Target, nucleoside 2-deoxyribosyltransferase from Pseudomonadota: MRRIYLAGPMTGLPQLNFPAFHAEAARLRALGYDVVNPAELNPNPNTSWQTCMRVDIRELVTCDAVAMLPGWTSSHGATLEHACAVQCGMEVVLASNILSPRQELGAERAEVCHA

Starting binder: MEALEKLSPVMQKIIEKAAKRLRESGLPQTSRNLILMLFEAAEEVDEEDQDIAFKELAENFDIIIEALKEALEKS

Backbone model:
Amino acid sequence: MRRIYLAGPMTGLPQLNFPAFHAEAARLRALGYDVVNPAELNPNPNTSWQTCMRVDIRELVTCDAVAMLPGWTSSHGATLEHACAVQCGMEVVLASNILSPRQELGAERAEVCHA
Amino acid sequence: MEALEKLSPVMQKIIEKAAKRLRESGLPQTSRNLILMLFEAAEEVDEEDQDIAFKELAENFDIIIEALKEALEKS
């Protein structure tokens, strides 16, 4: 798991739930993951939902995993993204369960061979 | 055939458009390419139909993908 798409509710929430997306993207990036954040893809709140979904799906299918934010089951957009990820055989996880650094954040590369 | 009959006329038109695009593109019929062509076709319908189409995509995604695969097999 290297490249993660964030999915979760936006419509009808304060600020389109962008703060939650940005906070989780920052957290996961600090753990070394390459994060696709739909709030960064579609920063203009006036862009239609349909256009946003098409842009998002184009990026989603490039990812290794989809990380689901709280409340995703009540979101038409997040539920659709979940279904697309399953169809593509992507790893689907709860974002809150991603606690470990990306495996190539490596003490291995920092180690000096003896002699 | 059976999957297509369960879907709205708007969605049937979208599936036919997506199938035509994928055939004409020459791209392999991977899940990624099926999904990409489907969403591009859905965006092209009249604006008043788009909300219904995207809702149907969210609610019936597996049936829609099966219908698209069936359409590609018959052509």
């Amino acid at each position: 798991m290297r490249r993660i798409y964030l999915a979760g509710p936006m419509t009808g929430l304060p600020q389109l739930n962008f703060p939650a997306f940005h906070a989780e993207a920052a957290r996961l990036r600090a753990l070394g993951y390459d994060v696709v954040n739909p709030a960064e893809l579609n920063p203009n709140p006036n862009t239609s939902w349909q256009t946003c979904m098409r842009v998002d799906i184009r990026e989603l299918v490039t990812c290794d995993a989809v990380a689901m934010l709280p409340g995703w089951t009540s979101s038409h957009g997040a539920t659709l993204e979940h279904a697309c990820a399953v169809q593509c055989g992507m790893e689907v996880v709860l974002a809150s369960n991603i606690l470990s650094p990306r495996q190539e954040l490596g003490a291995e590369r920092a180690e000096v061979c003896h002699a | 055939m059976e999957a297509l009959e369960k879907l709205s006329p708007v969605m049937q038109k979208i599936i036919e458009k997506a199938a035509k695009r994928l055939r004409e593109s020459g791209l392999p019929q991977t899940s990624r390419n099926l999904i990409l062509m489907l969403f591009e076709a859905a965006e092209e319908v009249d604006e008043e139909d788009q909300d219904i189409a995207f809702k149907e995509l969210a609610e019936n995604f597996d049936i829609i993908i099966e219908a698209l695969k069936e359409a590609l097999e018959k052509s």

All structures and binding effects here were computed, and none were measured.

## Variant 1

For p.Leu36Trp + p.Phe54Gln + p.Lys69Arg, the prediction was a gain over the starting design, and all three replacements were kept. In binder helix 2, Trp36 retained leucine's contact with target Arg58 but not Val61. In helix 3, Gln54 touched only target Trp49, giving up Gln50 and Met53, while Arg69 hydrogen-bonded to target Gln87, which lysine had only grazed. That bond may have helped, but no replacement was tested alone.

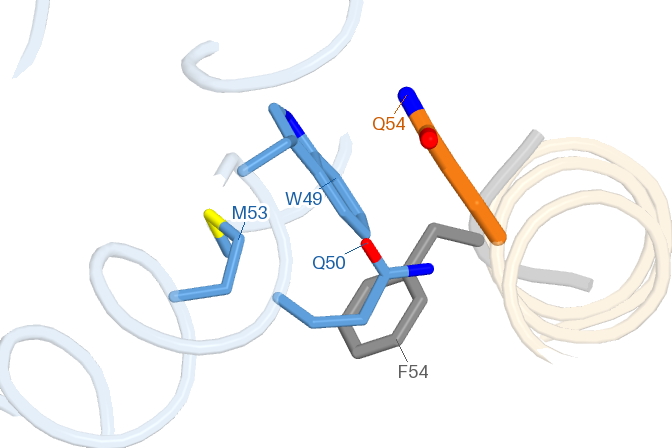
The p.Phe54Gln replacement, old side chain gray and new orange, with target Trp49, Gln50 and Met53 in blue. Throughout, dashed lines are the polar contacts of just the one model drawn; the description keeps to bonds found in a majority of the models.

## Variant 2

The p.Leu57Phe replacement improved predicted affinity and was carried forward. Leucine, in helix 3, had hardly reached target Leu80, whereas phenylalanine rested against target Trp49. Pairing two aromatic side chains probably buried more nonpolar surface.

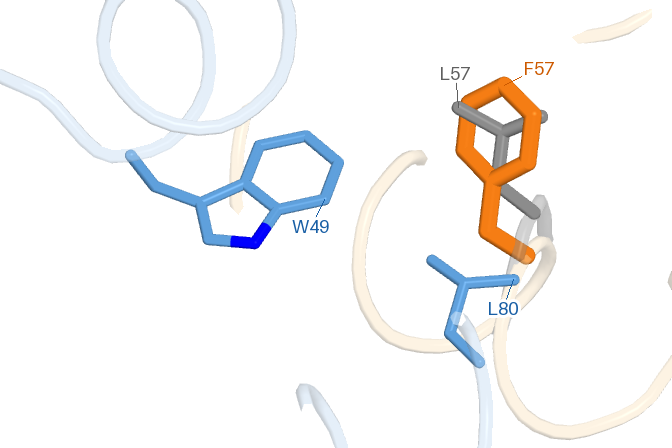
The p.Leu57Phe replacement with target Trp49 and Leu80.

## Variant 3

Following p.Phe61Tyr, the modelled complex was far less stable. Phe61 had sat against target Leu80, Ala83, Cys84 and Gln87, and the variant could not be placed reliably. Tyrosine adds only a hydroxyl, which may have been costly to bury on this mostly nonpolar patch without a hydrogen-bond partner.

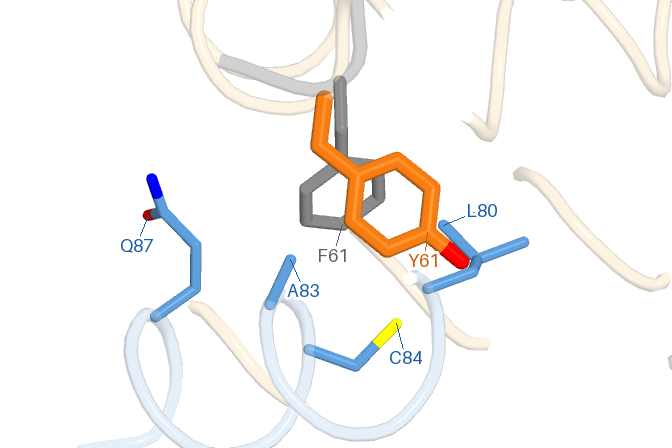
The p.Phe61Tyr variant laid onto the earlier pose, with target Leu80, Ala83, Cys84 and Gln87.

## Variant 4

In the prediction, p.Ile35Glu + p.Ile65Leu appeared to compromise binding severely, leaving no dependable binding geometry. Ile35 had contacted target Val61 and Cys84, and Ile65 target Gln87. A charge against valine and cysteine seems the likelier problem, although Leu65 could have contributed.

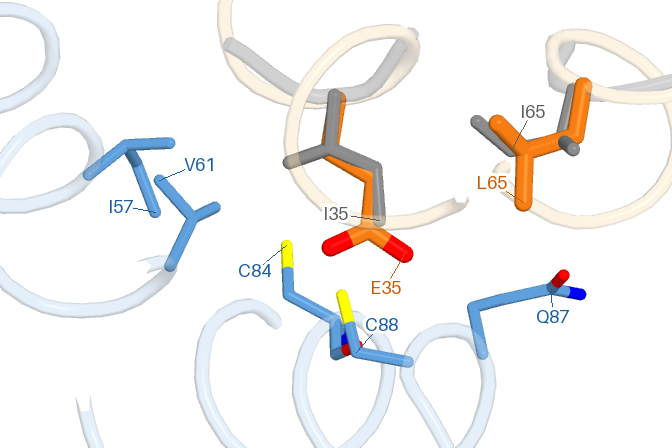
The p.Ile35Glu + p.Ile65Leu variant overlaid on the earlier pose, near target Val61, Cys84 and Gln87.

## Variant 5

Built from the incumbent, p.Ile35Trp + p.Phe39Glu + p.Gln50Ser was predicted to be much the weaker binder. Its placement was uncertain, so only the old contacts offer clues. Phe39 had covered target Met53, Ile57, Leu80 and Cys84, a poor environment for a carboxylate. Tryptophan may have crowded the Ile35 site, and serine may have been too short to keep binder Gln50's hydrogen bond to target Gln50.

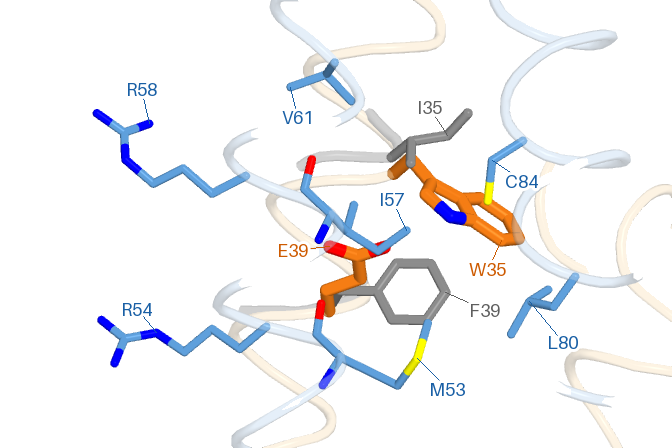
The p.Ile35Trp and p.Phe39Glu replacements on the earlier pose, with target Met53, Ile57, Val61, Leu80 and Cys84.

## Variant 6

Incorporating p.Arg32Asn + p.Glu40Pro + p.Arg69Trp sharply reduced predicted affinity, and no convincing complex emerged. Arg32 had hydrogen-bonded to the backbone of target Val61 and Cys63, Glu40 had formed a salt bridge with target Arg54, and Arg69 had bonded to target Gln87. All three interactions were at risk, and proline may also have distorted helix 2.

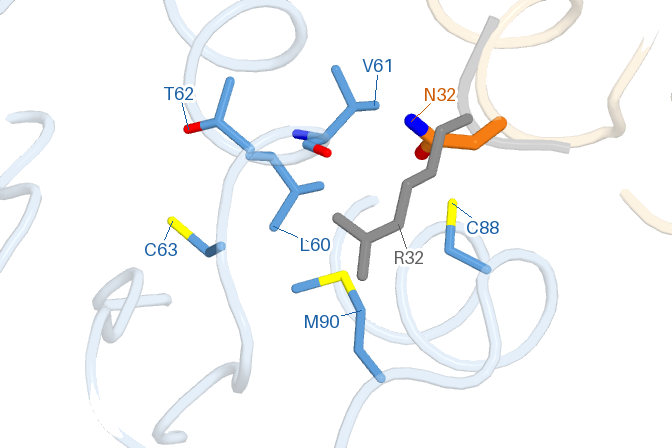
The p.Arg32Asn replacement on the earlier pose, with target Val61, Cys63, Cys88 and Met90.

## Variant 7

For p.Ala58Phe + p.Ile65Phe, computed binding was stronger, and this became the incumbent. Ala58 had scarcely touched target His76, but Phe58 reached target Trp49, His76 and Leu80. Phe65 kept isoleucine's contact with target Gln87, while binder Arg69 lost its hydrogen bond there. Filling unused space at 58 is the plausible explanation, though the pair was never separated.

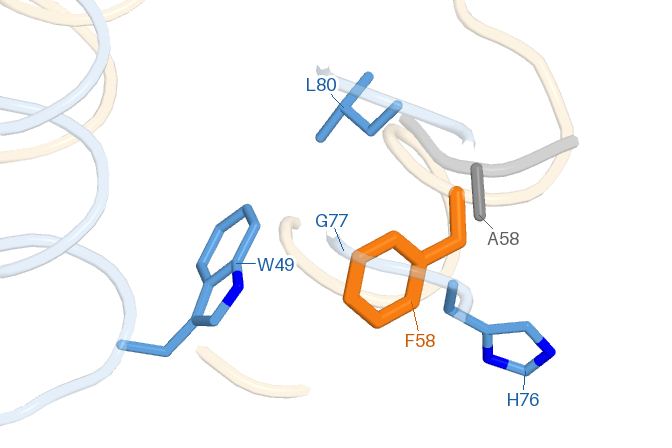
The p.Ala58Phe replacement with target Trp49, His76 and Leu80.

## Variant 8

The combination p.Arg32Gln + p.Phe39Leu + p.Glu40Gln greatly weakened predicted affinity, with no trustworthy arrangement on the target. It removed the arginine that bonded to the target backbone, the ring in the nonpolar patch and the charge paired with target Arg54. Even these modest-looking replacements therefore altered three anchors of helix 2.

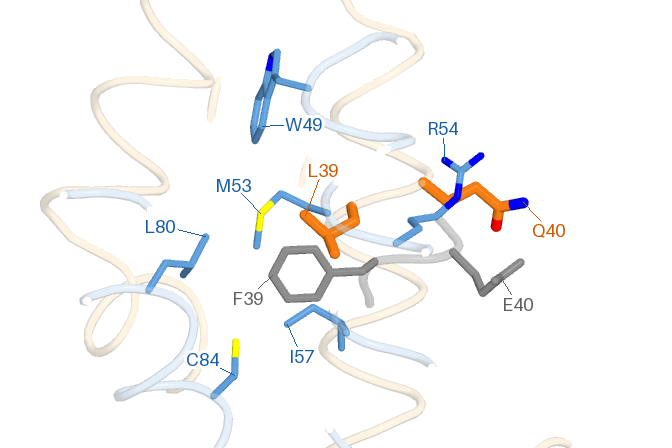
The p.Phe39Leu and p.Glu40Gln replacements with target Met53, Arg54, Ile57, Leu80 and Cys84.

## Variant 9

Following p.Glu40Asp + p.Phe61Trp, the modelled complex was about equally stable, so the incumbent stayed. Asp40 preserved the salt bridge to target Arg54. Trp61 kept target Leu80 and Cys84, lost Ala83 and hydrogen-bonded to Gln87, as binder Asp62 stopped doing so. Since a larger ring was accommodated, size alone probably did not explain the tyrosine result.

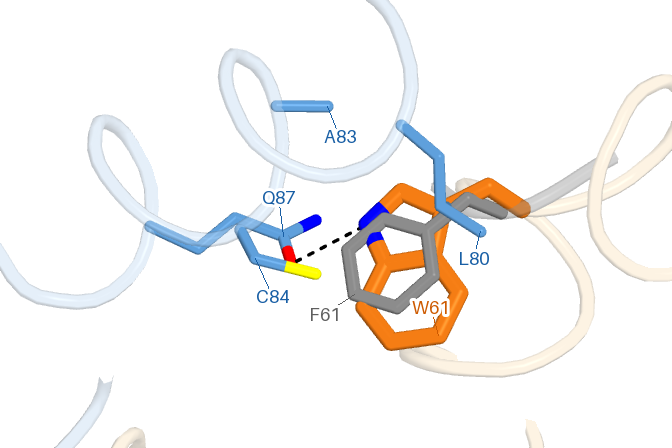
The p.Phe61Trp replacement with target Leu80, Ala83, Cys84 and Gln87.

## Variant 10

Computationally, p.Glu40Asn + p.Asp62Pro appeared to compromise binding. Neutral Asn40 only brushed target Arg54, although binder Glu43 picked up a salt bridge to it. Pro62 lost aspartate's hydrogen bond to target Gln87 and may have strained helix 3. Either replacement could account for the loss.

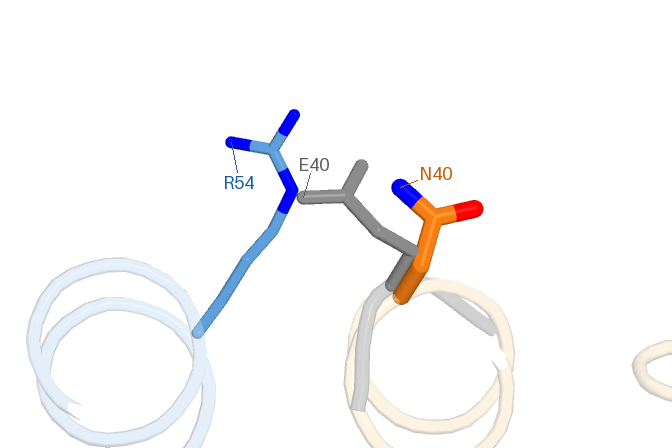
The p.Glu40Asn replacement with target Arg54.

## Variant 11

The p.Ala42Arg + p.Phe65Leu variant was expected to bind far more weakly than the incumbent and had no reliable placement. Ala42, in helix 2, had been only marginally in touch with target Gln50. Arginine may have been too bulky there or been repelled by target Arg54, while Leu65 removed the ring lying against target Gln87.

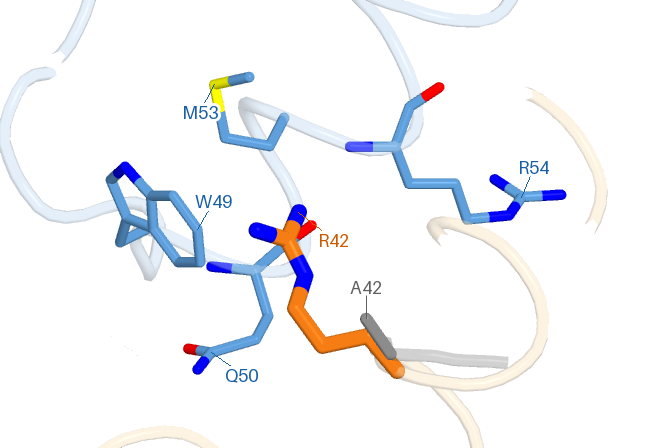
The p.Ala42Arg replacement on the earlier pose, with target Gln50, Met53 and Arg54.

## Variant 12

Incorporating p.Phe57Tyr + p.Phe58Arg reduced predicted affinity. Tyr57 still met target Trp49, but Arg58 of the binder kept only target His76, losing Trp49 and Leu80. This suggests that position 58 benefits from a broad nonpolar face, though the hydroxyl at 57 may also have carried a cost.

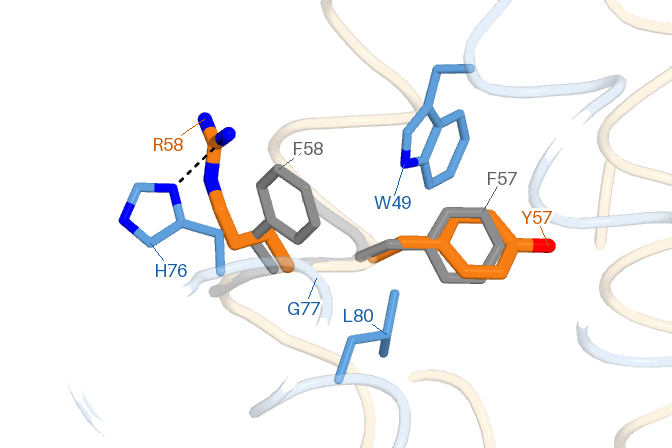
The p.Phe57Tyr + p.Phe58Arg replacements with target Trp49, His76 and Leu80.

## Variant 13

For p.Phe39Met, the computed result was a large loss relative to the incumbent. Methionine kept target Met53 and Ile57 and added Arg54, but no longer reached Leu80 or Cys84. Binder Glu43 also lost its hydrogen bond to target Thr51. Hydrophobicity alone was apparently insufficient, perhaps because the rigid ring spanned both sides of the patch.

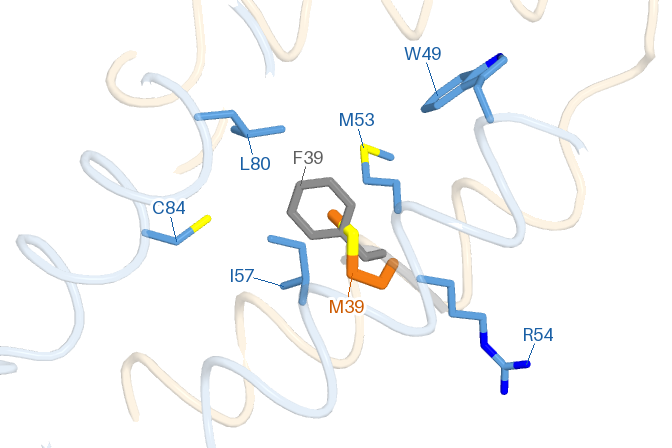
The p.Phe39Met replacement with target Met53, Arg54, Ile57, Leu80 and Cys84.

## Variant 14

The combination p.Phe57His + p.Phe61Ile + p.Phe65Leu weakened predicted affinity drastically. His57 lost target Trp49 and found no lasting partner. Ile61 held target Ala83 and Cys84 but not Leu80, while Leu65 still touched target Gln87. Thinner nonpolar coverage by helix 3 probably mattered, though the individual effects are unknown.

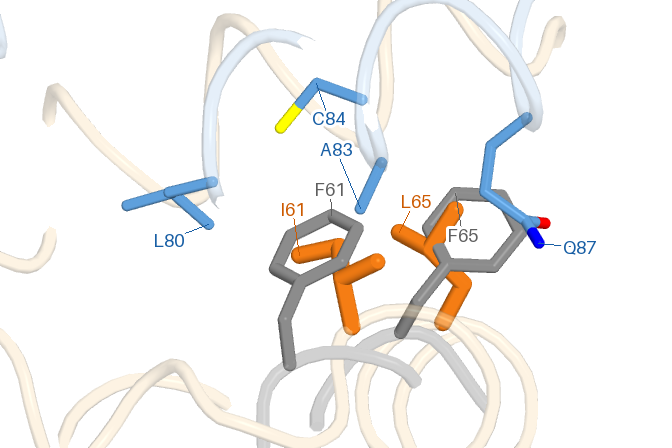
The p.Phe61Ile and p.Phe65Leu replacements with target Leu80, Ala83, Cys84 and Gln87.

## Variant 15

Following p.Phe39Leu alone, the modelled complex was much less stable. Like methionine, leucine kept target Met53 and Ile57 while losing Leu80 and Cys84. Binder Arg32 also lost its bond to the target Cys63 backbone. This replacement could by itself have explained much of the loss in variant 8.

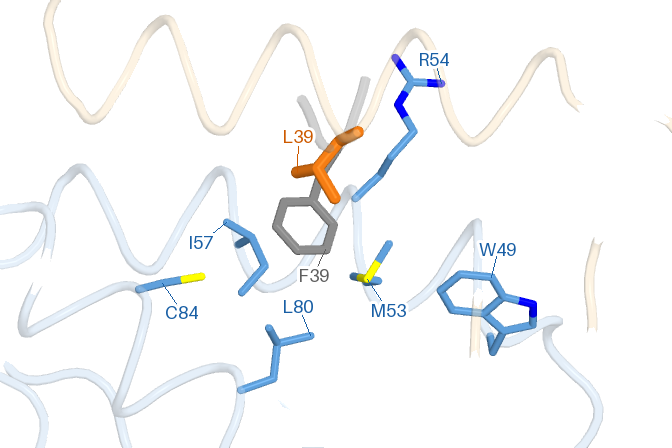
The p.Phe39Leu replacement with target Met53, Ile57, Leu80 and Cys84.

## Variant 16

In the model, p.Phe39Leu + p.Ala42Met appeared to impair binding heavily. Leu39 now touched only target Ile57, and Met42 made no consistent target contact, so the extra bulk nearby did not substitute for the ring. Binder Glu40 also lost its salt bridge, and binder Phe57 shifted from target Trp49 to Leu80.

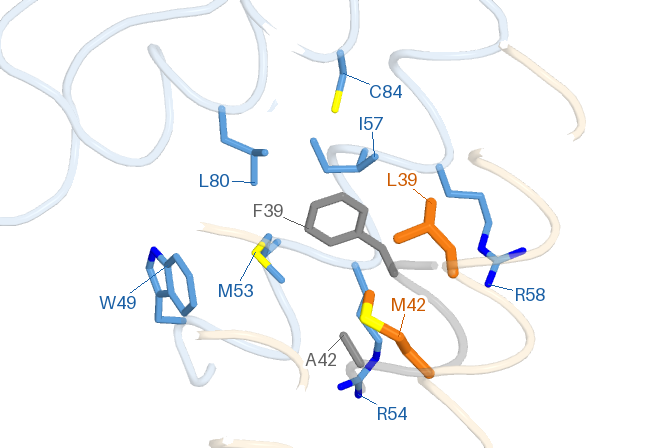
The p.Phe39Leu + p.Ala42Met replacements with target Met53, Arg54, Ile57, Leu80 and Cys84.

## Variant 17

Made from the incumbent, p.Phe39Asp + p.Ala53Ser + p.Gln54Tyr was by far the weaker predicted binder, with no credible bound structure. Ala53 had just skimmed target Gln50, and Gln54 had contacted target Trp49. A short, charged aspartate in the nonpolar site of Phe39 is the leading suspect, although the other two replacements cannot be cleared.

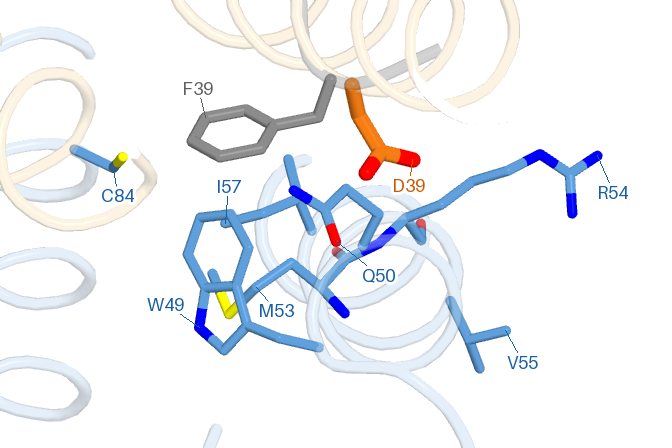
The p.Phe39Asp replacement on the earlier pose, with target Met53, Arg54, Ile57 and Cys84.

## The overall best design

Variant 7 remained the best, carrying p.Leu36Trp + p.Phe54Gln + p.Leu57Phe + p.Ala58Phe + p.Ile65Phe + p.Lys69Arg. It was predicted to bind far better than the starting design, with a confidently modelled interface.

Final binder: MEALEKLSPVMQKIIEKAAKRLRESGLPQTSRNLIWMLFEAAEEVDEEDQDIAQKEFFENFDIIFEALREALEKS

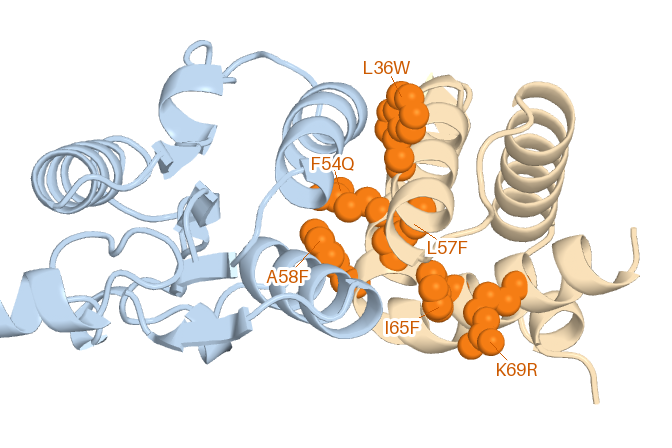
The final complex, target pale blue and binder pale orange, with side chains that differ from the start as orange spheres.

## What the predictions favor

The predictions favored aromatic side chains over the target's nonpolar helical surface. The clearest evidence was for binder Phe39 across target Met53, Ile57, Leu80 and Cys84, Phe57 on target Trp49, and Phe61 on target Leu80, Ala83 and Cys84. Tryptophan at 61 was tolerated alongside Asp40. Binder Phe58 against target Trp49, His76 and Leu80, Ile35 against Val61 and Cys84, and Phe65 against Gln87 were supported only by combined replacements.

Around that core, the better designs kept binder Arg32 bonded to the target backbone, an acidic residue at 40 facing target Arg54, and a hydrogen-bond partner for target Gln87, again without isolated tests.

The predictions argued most directly against leucine or methionine at 39 and tyrosine at 61. Less certainly, they disfavored charges at 35, 39 or 58, long side chains at 42, leucine at 65 and proline within either contacting helix.